# Mutations in a nanobody modeled against a Ruminococcus minor capsid protein

The target is the minor capsid protein from Ruminococcus sp., possibly a single domain of it: MAGVTITLNMAAVKERLQEAAQRAVADTAMAALKDCNYYCKQDQGQLIASSQIHSEPEKGILRWKTPYARRQYYLDAARKKPNPNARKMWAHHAASVHGAEWLLRMQTAFTKYAKER

The starting nanobody, numbered sequentially along the chain, is: QVQLVESGGGSVQAGGSLRLSCAASGSISSNTYMAWFRQAPGKGREGVAVINRSIAYGDAVKGRFTISQDNAKNTLYLQMNSLKPEDTAMYYCAAQYIYIDVEDMTFRFGPFYWGQGTQVTVSS

Backbone model:
Amino acid sequence: MAGVTITLNMAAVKERLQEAAQRAVADTAMAALKDCNYYCKQDQGQLIASSQIHSEPEKGILRWKTPYARRQYYLDAARKKPNPNARKMWAHHAASVHGAEWLLRMQTAFTKYAKER
Amino acid sequence: QVQLVESGGGSVQAGGSLRLSCAASGSISSNTYMAWFRQAPGKGREGVAVINRSIAYGDAVKGRFTISQDNAKNTLYLQMNSLKPEDTAMYYCAAQYIYIDVEDMTFRFGPFYWGQGTQVTVSS
């Protein structure tokens, strides 16, 4: 329910600029989802699959929706080896590692899309 | 909502040090990822360092640059040691508001803010 949309700091945006911003957000969200899931626990694949089903990239929203997602988020990845990169707090970790890249990617994509004819 | 002003740039000989500052006006929260980017002439912007609860550095600056934050003063710092001519660039402070709602396991991007940049020039 918390459909909070990313607020772009682009007052008085023309329709073209709004479309460019939405595309840039979607591109960056999809890249961020991939980066987060690189560290995400397998949980028989359900956790990653739920993020692919329930995320809303065009709104800049990533979502892991299983009964155990919150608990899994804070527990160590002690036992499973299907994803050797899996760890607790995978979204926070991905943001700390890739956040600068995401910031640059979104800005670059917006500039590109705002210039398309 | 957030305005960022960089300072501390200048010219220095290779091997020298500089400390950049970024003053933030407005609210900085635990959900704000603060970062330094740089852009050399003819090149794209590249990420230098990001800080929130943990810290990440770009490969070119690891071991030489240190990002830090003084929340009481709403100030971000970049300590640059062992400077090289290839560190010559315009350095930008940036902030991105990222929500991670652990009750709902939802990650959301928020607004972007950029500073105007401060020039760093490293001569041989």

All structures here are predicted, and every binding outcome is computed from them rather than measured.

1. The model says that Ile100 to Asn together with Thr106 to Glu, both in the nanobody's CDR3, weakens the interface. In the starting design, Ile100 rests against the target's Ala91 and His92, and Thr106 hydrogen-bonds to its Arg63. The variant has no reliable docking arrangement. Asparagine may be too polar for the isoleucine's patch, and glutamate may fit poorly despite the nearby positive charge, but the two effects cannot be separated.

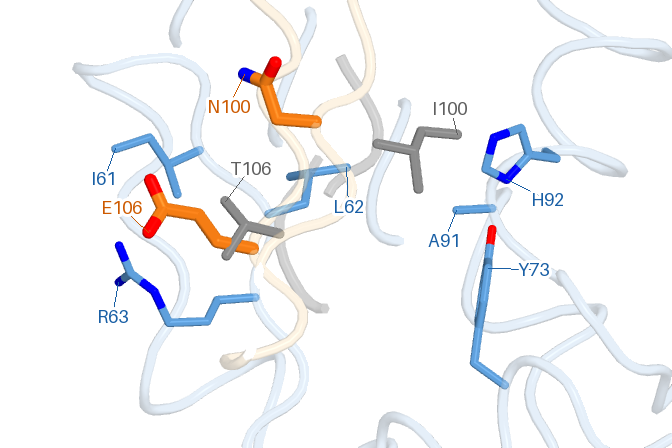
Ile100 to Asn and Thr106 to Glu are shown near the target's Ala91, His92 and Arg63, with old side chains in gray, new ones in orange and target residues in blue. These views use one predicted model apiece and draw its polar contacts as dashes; only those that persist from model to model count as bonds in the text.

2. With Ser54 to Thr in CDR2 and Met105 to Phe in CDR3, the starting design is predicted to remain the better binder. Ser54 hydrogen-bonds to the target's Ser96. Met105 pairs backbone to backbone with the target's Trp64 and lies against that residue, Ala69, Arg70 and Tyr73. The model cannot place the variant with confidence. A rigid ring may not fit where flexible methionine does, though the threonine could also be responsible.

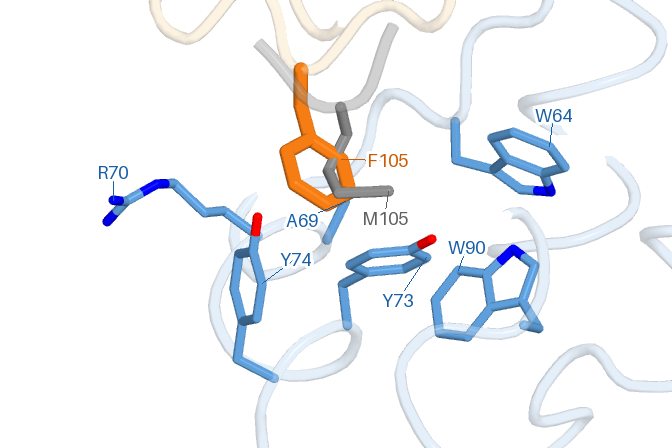
Met105 to Phe is shown among the target's Trp64, Ala69, Arg70 and Tyr73.

3. Predicted binding with Arg53 to Lys in CDR2 and Tyr99 to Asn in CDR3 improves greatly, and this variant becomes the current lead. Neither old side chain has a persistent target contact; Lys53 only grazes the target's Ser96, and Asn99 stays clear. Elsewhere, the nanobody's Tyr33 moves from the target's Ala95 to Ala100, and its Phe112 leaves the target's Leu103. These shifts hardly explain so large a gain, and neither mutation can take the credit alone.

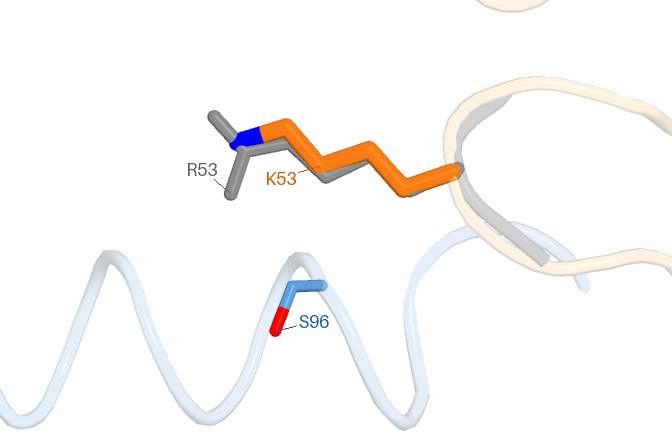
Arg53 to Lys is shown beside the target's Ser96, with the old binder overlaid on the new pose.

4. What is modeled next is Met105 to Val, and it appears to impair binding. Valine keeps the backbone bond to the target's Trp64 and most of the packing, but misses Trp90, which methionine reaches in the current lead. The nanobody's Val102 also loses the target's Tyr73. The site seems to suit a long, flexible hydrophobic side chain better than a short, branched one.

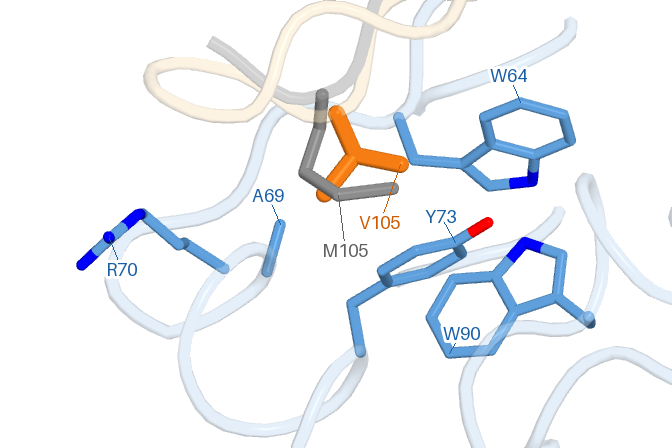
Met105 to Val is shown with the target's Trp64, Ala69, Arg70, Tyr73 and Trp90.

5. Relative to the current lead, Gly58 to Lys in CDR2 greatly weakens the predicted association. Glycine just brushes the target's Leu104, while lysine finds no lasting partner. Although the nanobody's Phe107 gains the target's Ala91, its Ser54 loses a hydrogen bond to the backbone of target Ser96, and its Ala56 comes off target Ala100. A long, charged side chain probably unseats CDR2 from this helix.

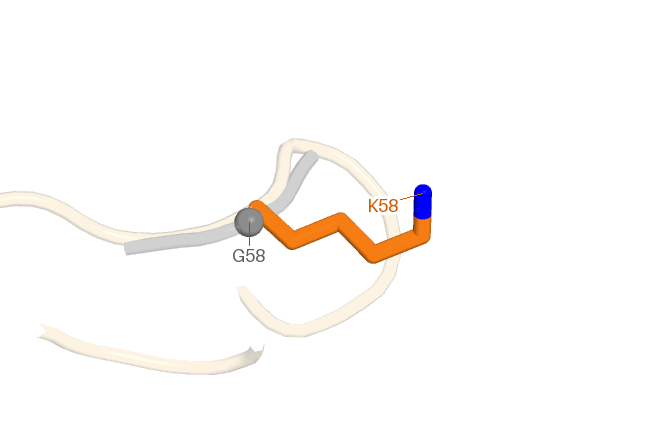
Gly58 to Lys is shown with the old binder overlaid on the new pose and no target residue close enough to draw.

6. The model says Lys53 to Gly weakens the interface severely. The light touch on the target's Ser96 disappears, and Ser54 and Ala56 in CDR2 again lose their holds on the target. The nanobody's Tyr33 slips from target Ala100 back to Ala95. Since lysine contributes so little directly, the likelier cause is that glycine loosens the loop that positions its neighbors.

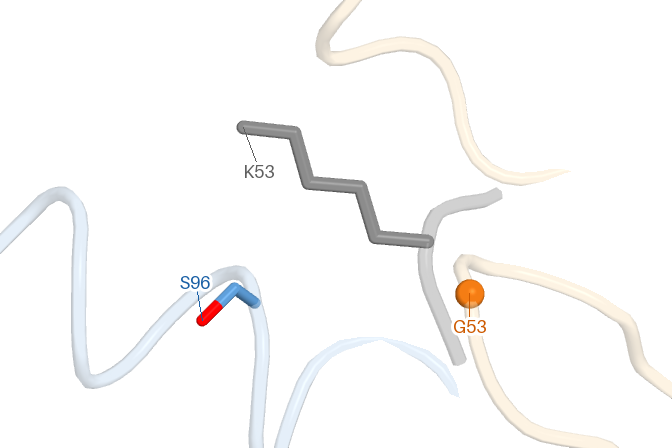
Lys53 to Gly is shown beside the target's Ser96.

7. If Ser54 is changed to Asp, the current lead is expected to stay ahead. Serine's hydrogen bond to the backbone of the target's Ser96 goes, and aspartate makes no stable contact in its place. Framework Phe37 gains the target's Leu103 and Leu104, but the nanobody's Tyr33, Arg45 and Val50 each give up a contact. A serine hydroxyl can donate to a backbone carbonyl, whereas a carboxylate cannot, which may explain the difference.

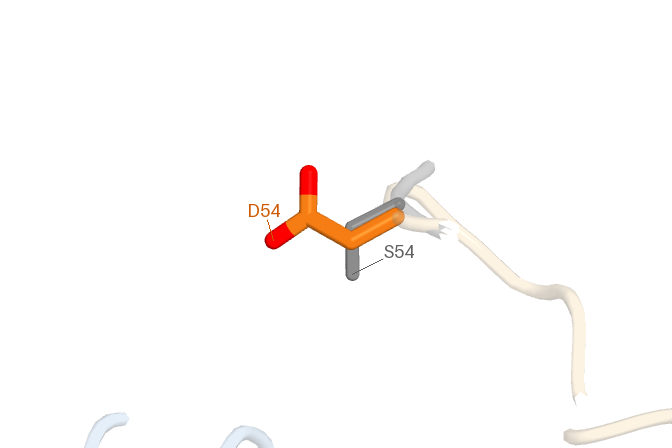
Ser54 to Asp is shown with the old binder overlaid on the new pose and no target residue within drawing range.

8. Computed binding with Phe107 to Gly in CDR3 worsens sharply. The phenylalanine sits against the target's Cys36, Leu62 and Trp102, while its backbone pairs with that of Leu62 on a target strand. With glycine, no dependable pose emerges. Removing the ring presumably leaves a hydrophobic hollow empty and makes the paired backbone more mobile.

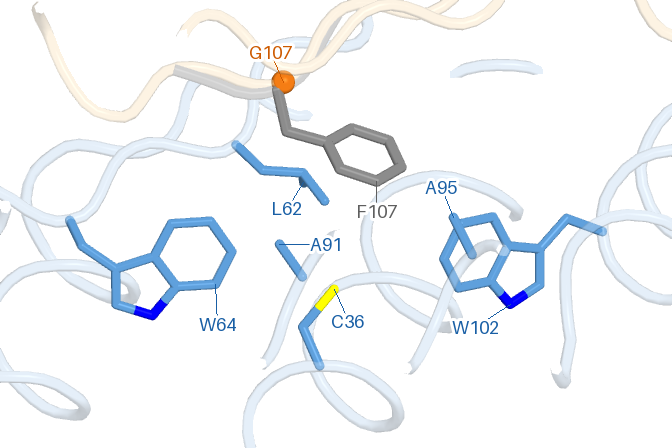
Phe107 to Gly is shown among the target's Cys36, Leu62, Trp64 and Trp102.

9. Here the modeled mutation is Tyr57 to Thr in CDR2, and it appears to reduce binding. Tyrosine has only a glancing contact with the target's Leu104, and threonine has none that persists. The nanobody's Tyr33 trades target Ala100 and Leu103 for Ala95, and its Arg45 loses a hydrogen bond to target Thr111. Framework Ala35 and Phe37 pick up contacts, so the tyrosine may matter mainly for how the nanobody sits on the helix.

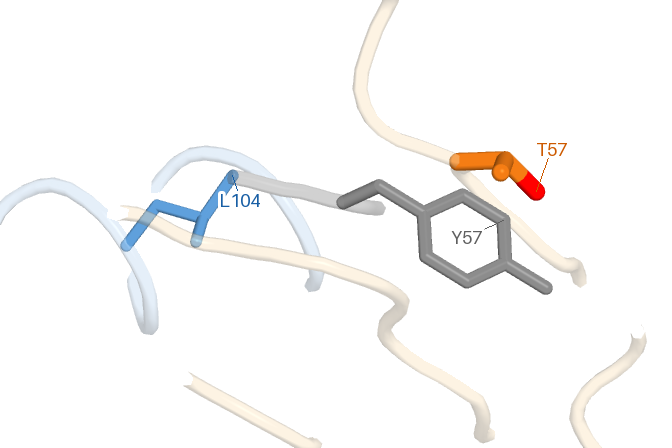
Tyr57 to Thr is shown near the target's Leu104.

10. Compared with the current lead, Gln96 to Phe at the base of CDR3 weakens the predicted association substantially. Glutamine lies against the target's Leu103, and the variant has no trustworthy pose. A leucine neighbor might seem to invite a hydrophobic partner, but the ring is probably too bulky here or disturbs the loop's footing.

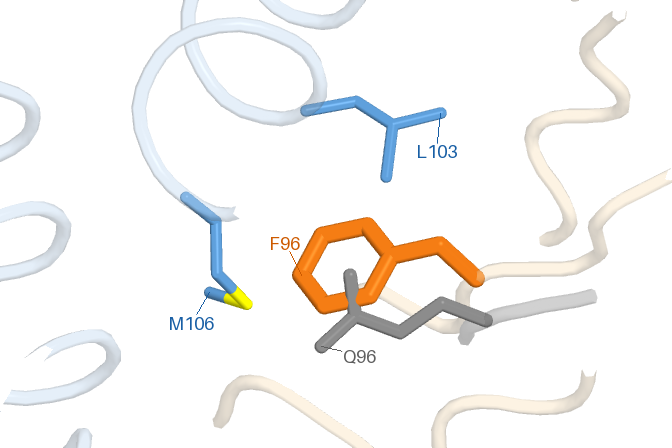
Gln96 to Phe is shown with the target's Leu103 and Met106.

11. According to the model, Gly58 to Val weakens the interface. The faint contact with the target's Leu104 is lost, and the nanobody's Tyr33 leaves target Ala100. Valine costs less than lysine did, but neither engages the target. This suggests that the position needs glycine's small size or backbone freedom.

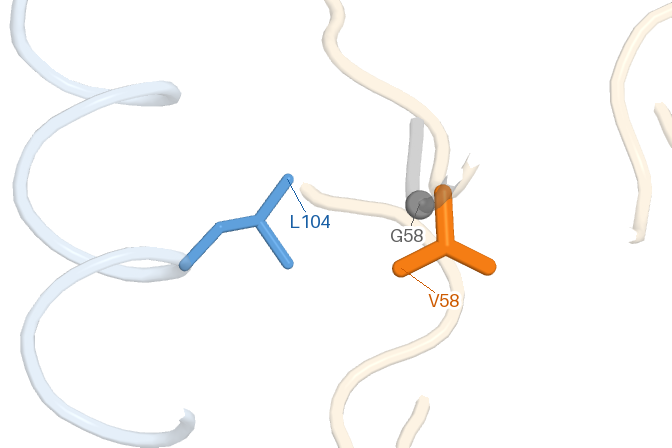
Gly58 to Val is shown near the target's Leu104.

12. With Phe107 changed to Pro, the current lead is predicted to be much the better binder. The variant does not settle convincingly on the target. Proline lacks the amide hydrogen used in strand pairing, so it probably disrupts the backbone link to the target's Leu62. It is also poorly shaped to reach Cys36 and Trp102 on the target.

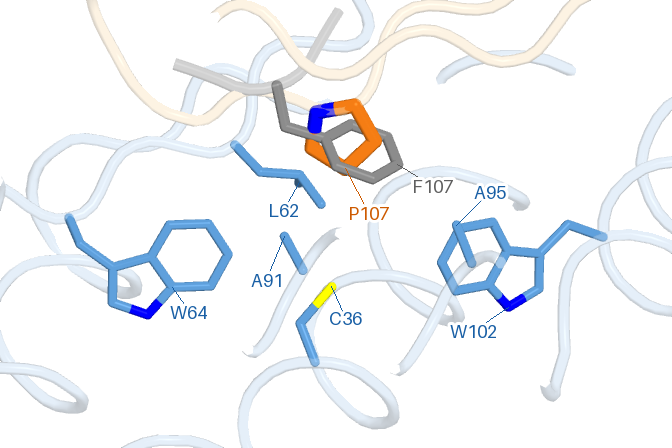
Phe107 to Pro is shown among the target's Cys36, Leu62, Trp64 and Trp102.

13. Predicted binding with Phe109 to Tyr in CDR3 falls steeply. Phe109 occupies a largely nonpolar pocket formed by the target's Thr28, Ala29, Ala32, Gly60, Trp102, Leu103 and Met106, and its backbone bonds to Gly60. One added hydroxyl is enough to leave the pose uncertain. The pocket probably has neither room nor a hydrogen-bonding partner for it.

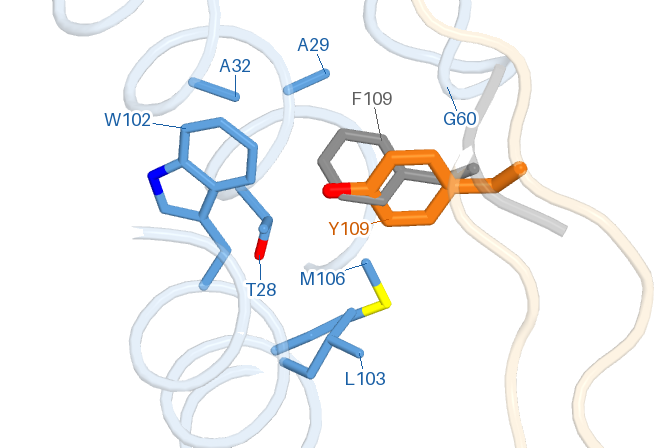
Phe109 to Tyr is shown near the target's Thr28, Ala32, Gly60, Trp102 and Met106, with the variant overlaid on the earlier design's pose.

14. The next variant models Glu103 to Gly in CDR3, which appears to impair binding. A salt bridge to the target's Arg70 gives way to a backbone hydrogen bond with the same residue. Among other shifts, the nanobody's Thr106 loses its hydrogen bond to target Arg63, and its Tyr33 leaves target Ala100 and Leu103. The backbone bond seems an incomplete substitute for the charge pair, and glycine may also slacken the loop.

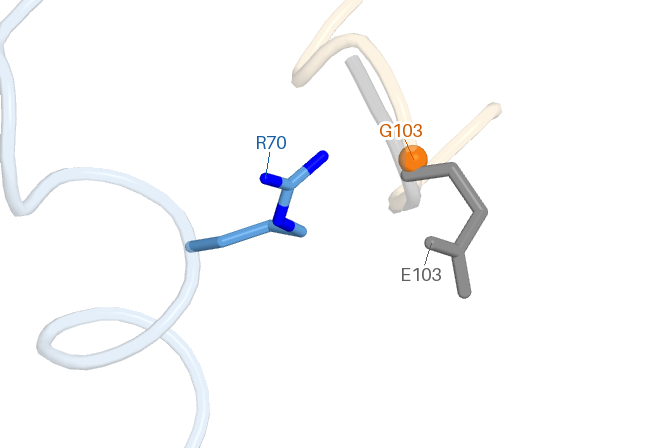
Glu103 to Gly is shown beside the target's Arg70.

15. Relative to the current lead, Tyr97 to Thr in CDR3 strengthens the predicted association, and the variant takes over as lead. Neither side chain touches the target consistently, and the only contact change is that the nanobody's Met105 leaves target Arg70. The contacts do not explain the gain, though threonine might favor the loop's bound shape.

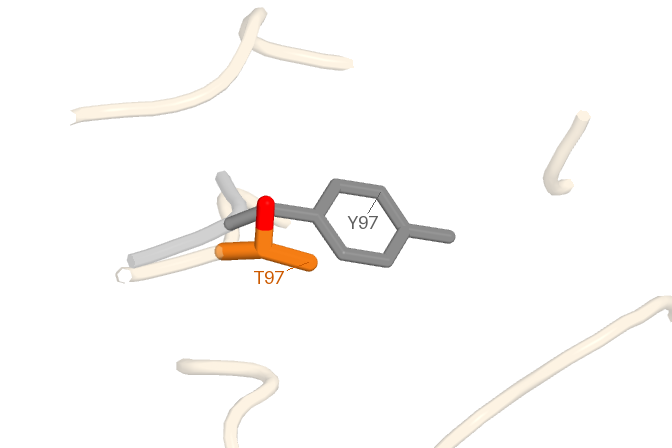
Tyr97 to Thr is shown with no target residue near enough to draw.

16. The model says Phe109 to Gln weakens the interface drastically. Glutamine retains neither the pocket contacts nor the backbone bond to the target's Gly60. The damage spreads along CDR3: Met105 loses the target's Ala69 and its backbone pairing with Trp64, and Ile98 comes off target Trp102. Taken with the tyrosine result, this suggests that the pocket rejects polar groups and that Phe109 anchors the loop.

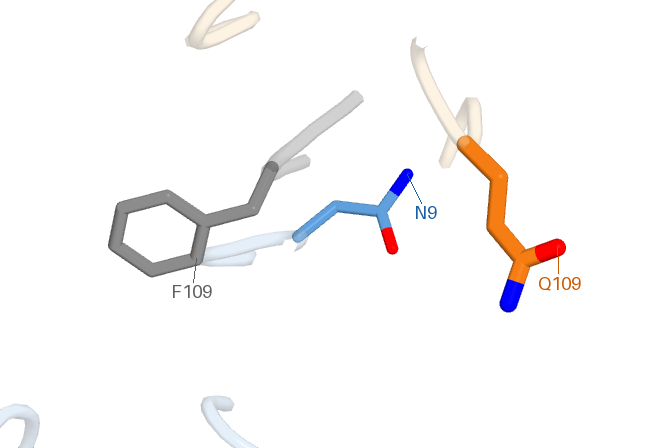
Phe109 to Gln is shown near the target's Asn9, with the old binder overlaid on the new pose.

17. If Ile55 in CDR2 becomes Met, the current lead is expected to bind far better than the variant. Isoleucine skims the target's Ala100, and methionine makes no regular contact. The nanobody's Met105 regains target Arg70, but its Lys53 leaves target Ser96 and its Phe109 leaves target Leu103. The penalty is large for such modest changes, so the branched isoleucine may be helping to shape CDR2.

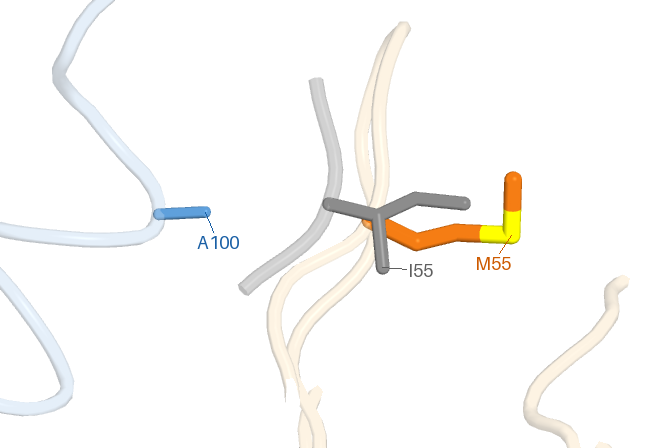
Ile55 to Met is shown near the target's Ala100.

18. Modeled binding with Phe107 to Leu improves, and the mutation is kept. Leucine preserves the backbone pairing with the target's Leu62 and the packing against Leu62 and Trp102, while giving up Cys36. Next door, the nanobody's Thr106 now rests against target Arg63 instead of hydrogen-bonding to it. Alongside glycine and proline, this suggests a need for hydrophobic bulk and a normal backbone amide, without requiring a ring. Why leucine beats phenylalanine is not evident from the contacts.

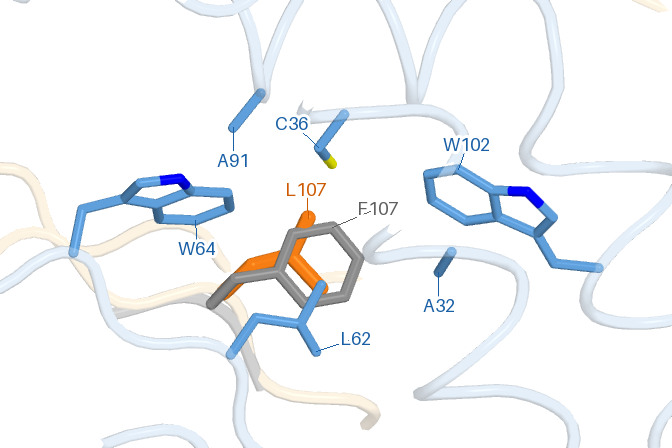
Phe107 to Leu is shown among the target's Cys36, Leu62, Trp64 and Trp102.

The best design overall carries Arg53 to Lys, Tyr97 to Thr, Tyr99 to Asn and Phe107 to Leu. It has a confidently modeled interface and is predicted to bind far better than the starting nanobody.

Its sequence is: QVQLVESGGGSVQAGGSLRLSCAASGSISSNTYMAWFRQAPGKGREGVAVINKSIAYGDAVKGRFTISQDNAKNTLYLQMNSLKPEDTAMYYCAAQTINIDVEDMTLRFGPFYWGQGTQVTVSS

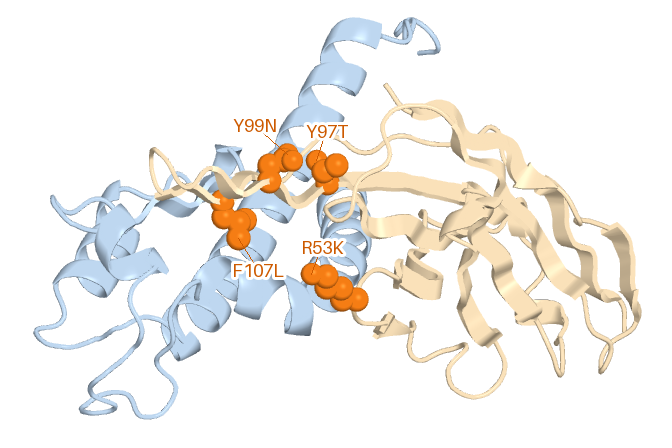
The whole final complex is shown with the target in pale blue, the binder in pale orange and the side chains that differ from the start as orange spheres.

For this target, the predictions favor a CDR3 that runs along the exposed strand, with the backbones of nanobody residues 105, 107 and 109 bonded to the target's Trp64, Leu62 and Gly60. Their side chains should be hydrophobic and closely fitted: flexible methionine at 105, leucine in preference to phenylalanine at 107, and phenylalanine at 109. An acidic residue at nanobody position 103 suits the target's Arg70.

The target's helix from Ala95 to Leu104 provides a second surface, met by the nanobody's Tyr33, Val50, Ala56 and Gln96, with the small, neutral Ser54 hydrogen-bonding to its backbone. The models also prefer keeping the nanobody's Ile55, Tyr57 and Gly58, along with Lys53, Thr97 and Asn99, although these touch the target lightly or not at all, and Lys53 and Asn99 arrive only as a pair.

The predictions argue against polar groups at nanobody position 109, glycine or proline at 107, valine at 105, an aromatic ring at 96, aspartate at 54, added bulk at 58, and glycine at 53 or 103.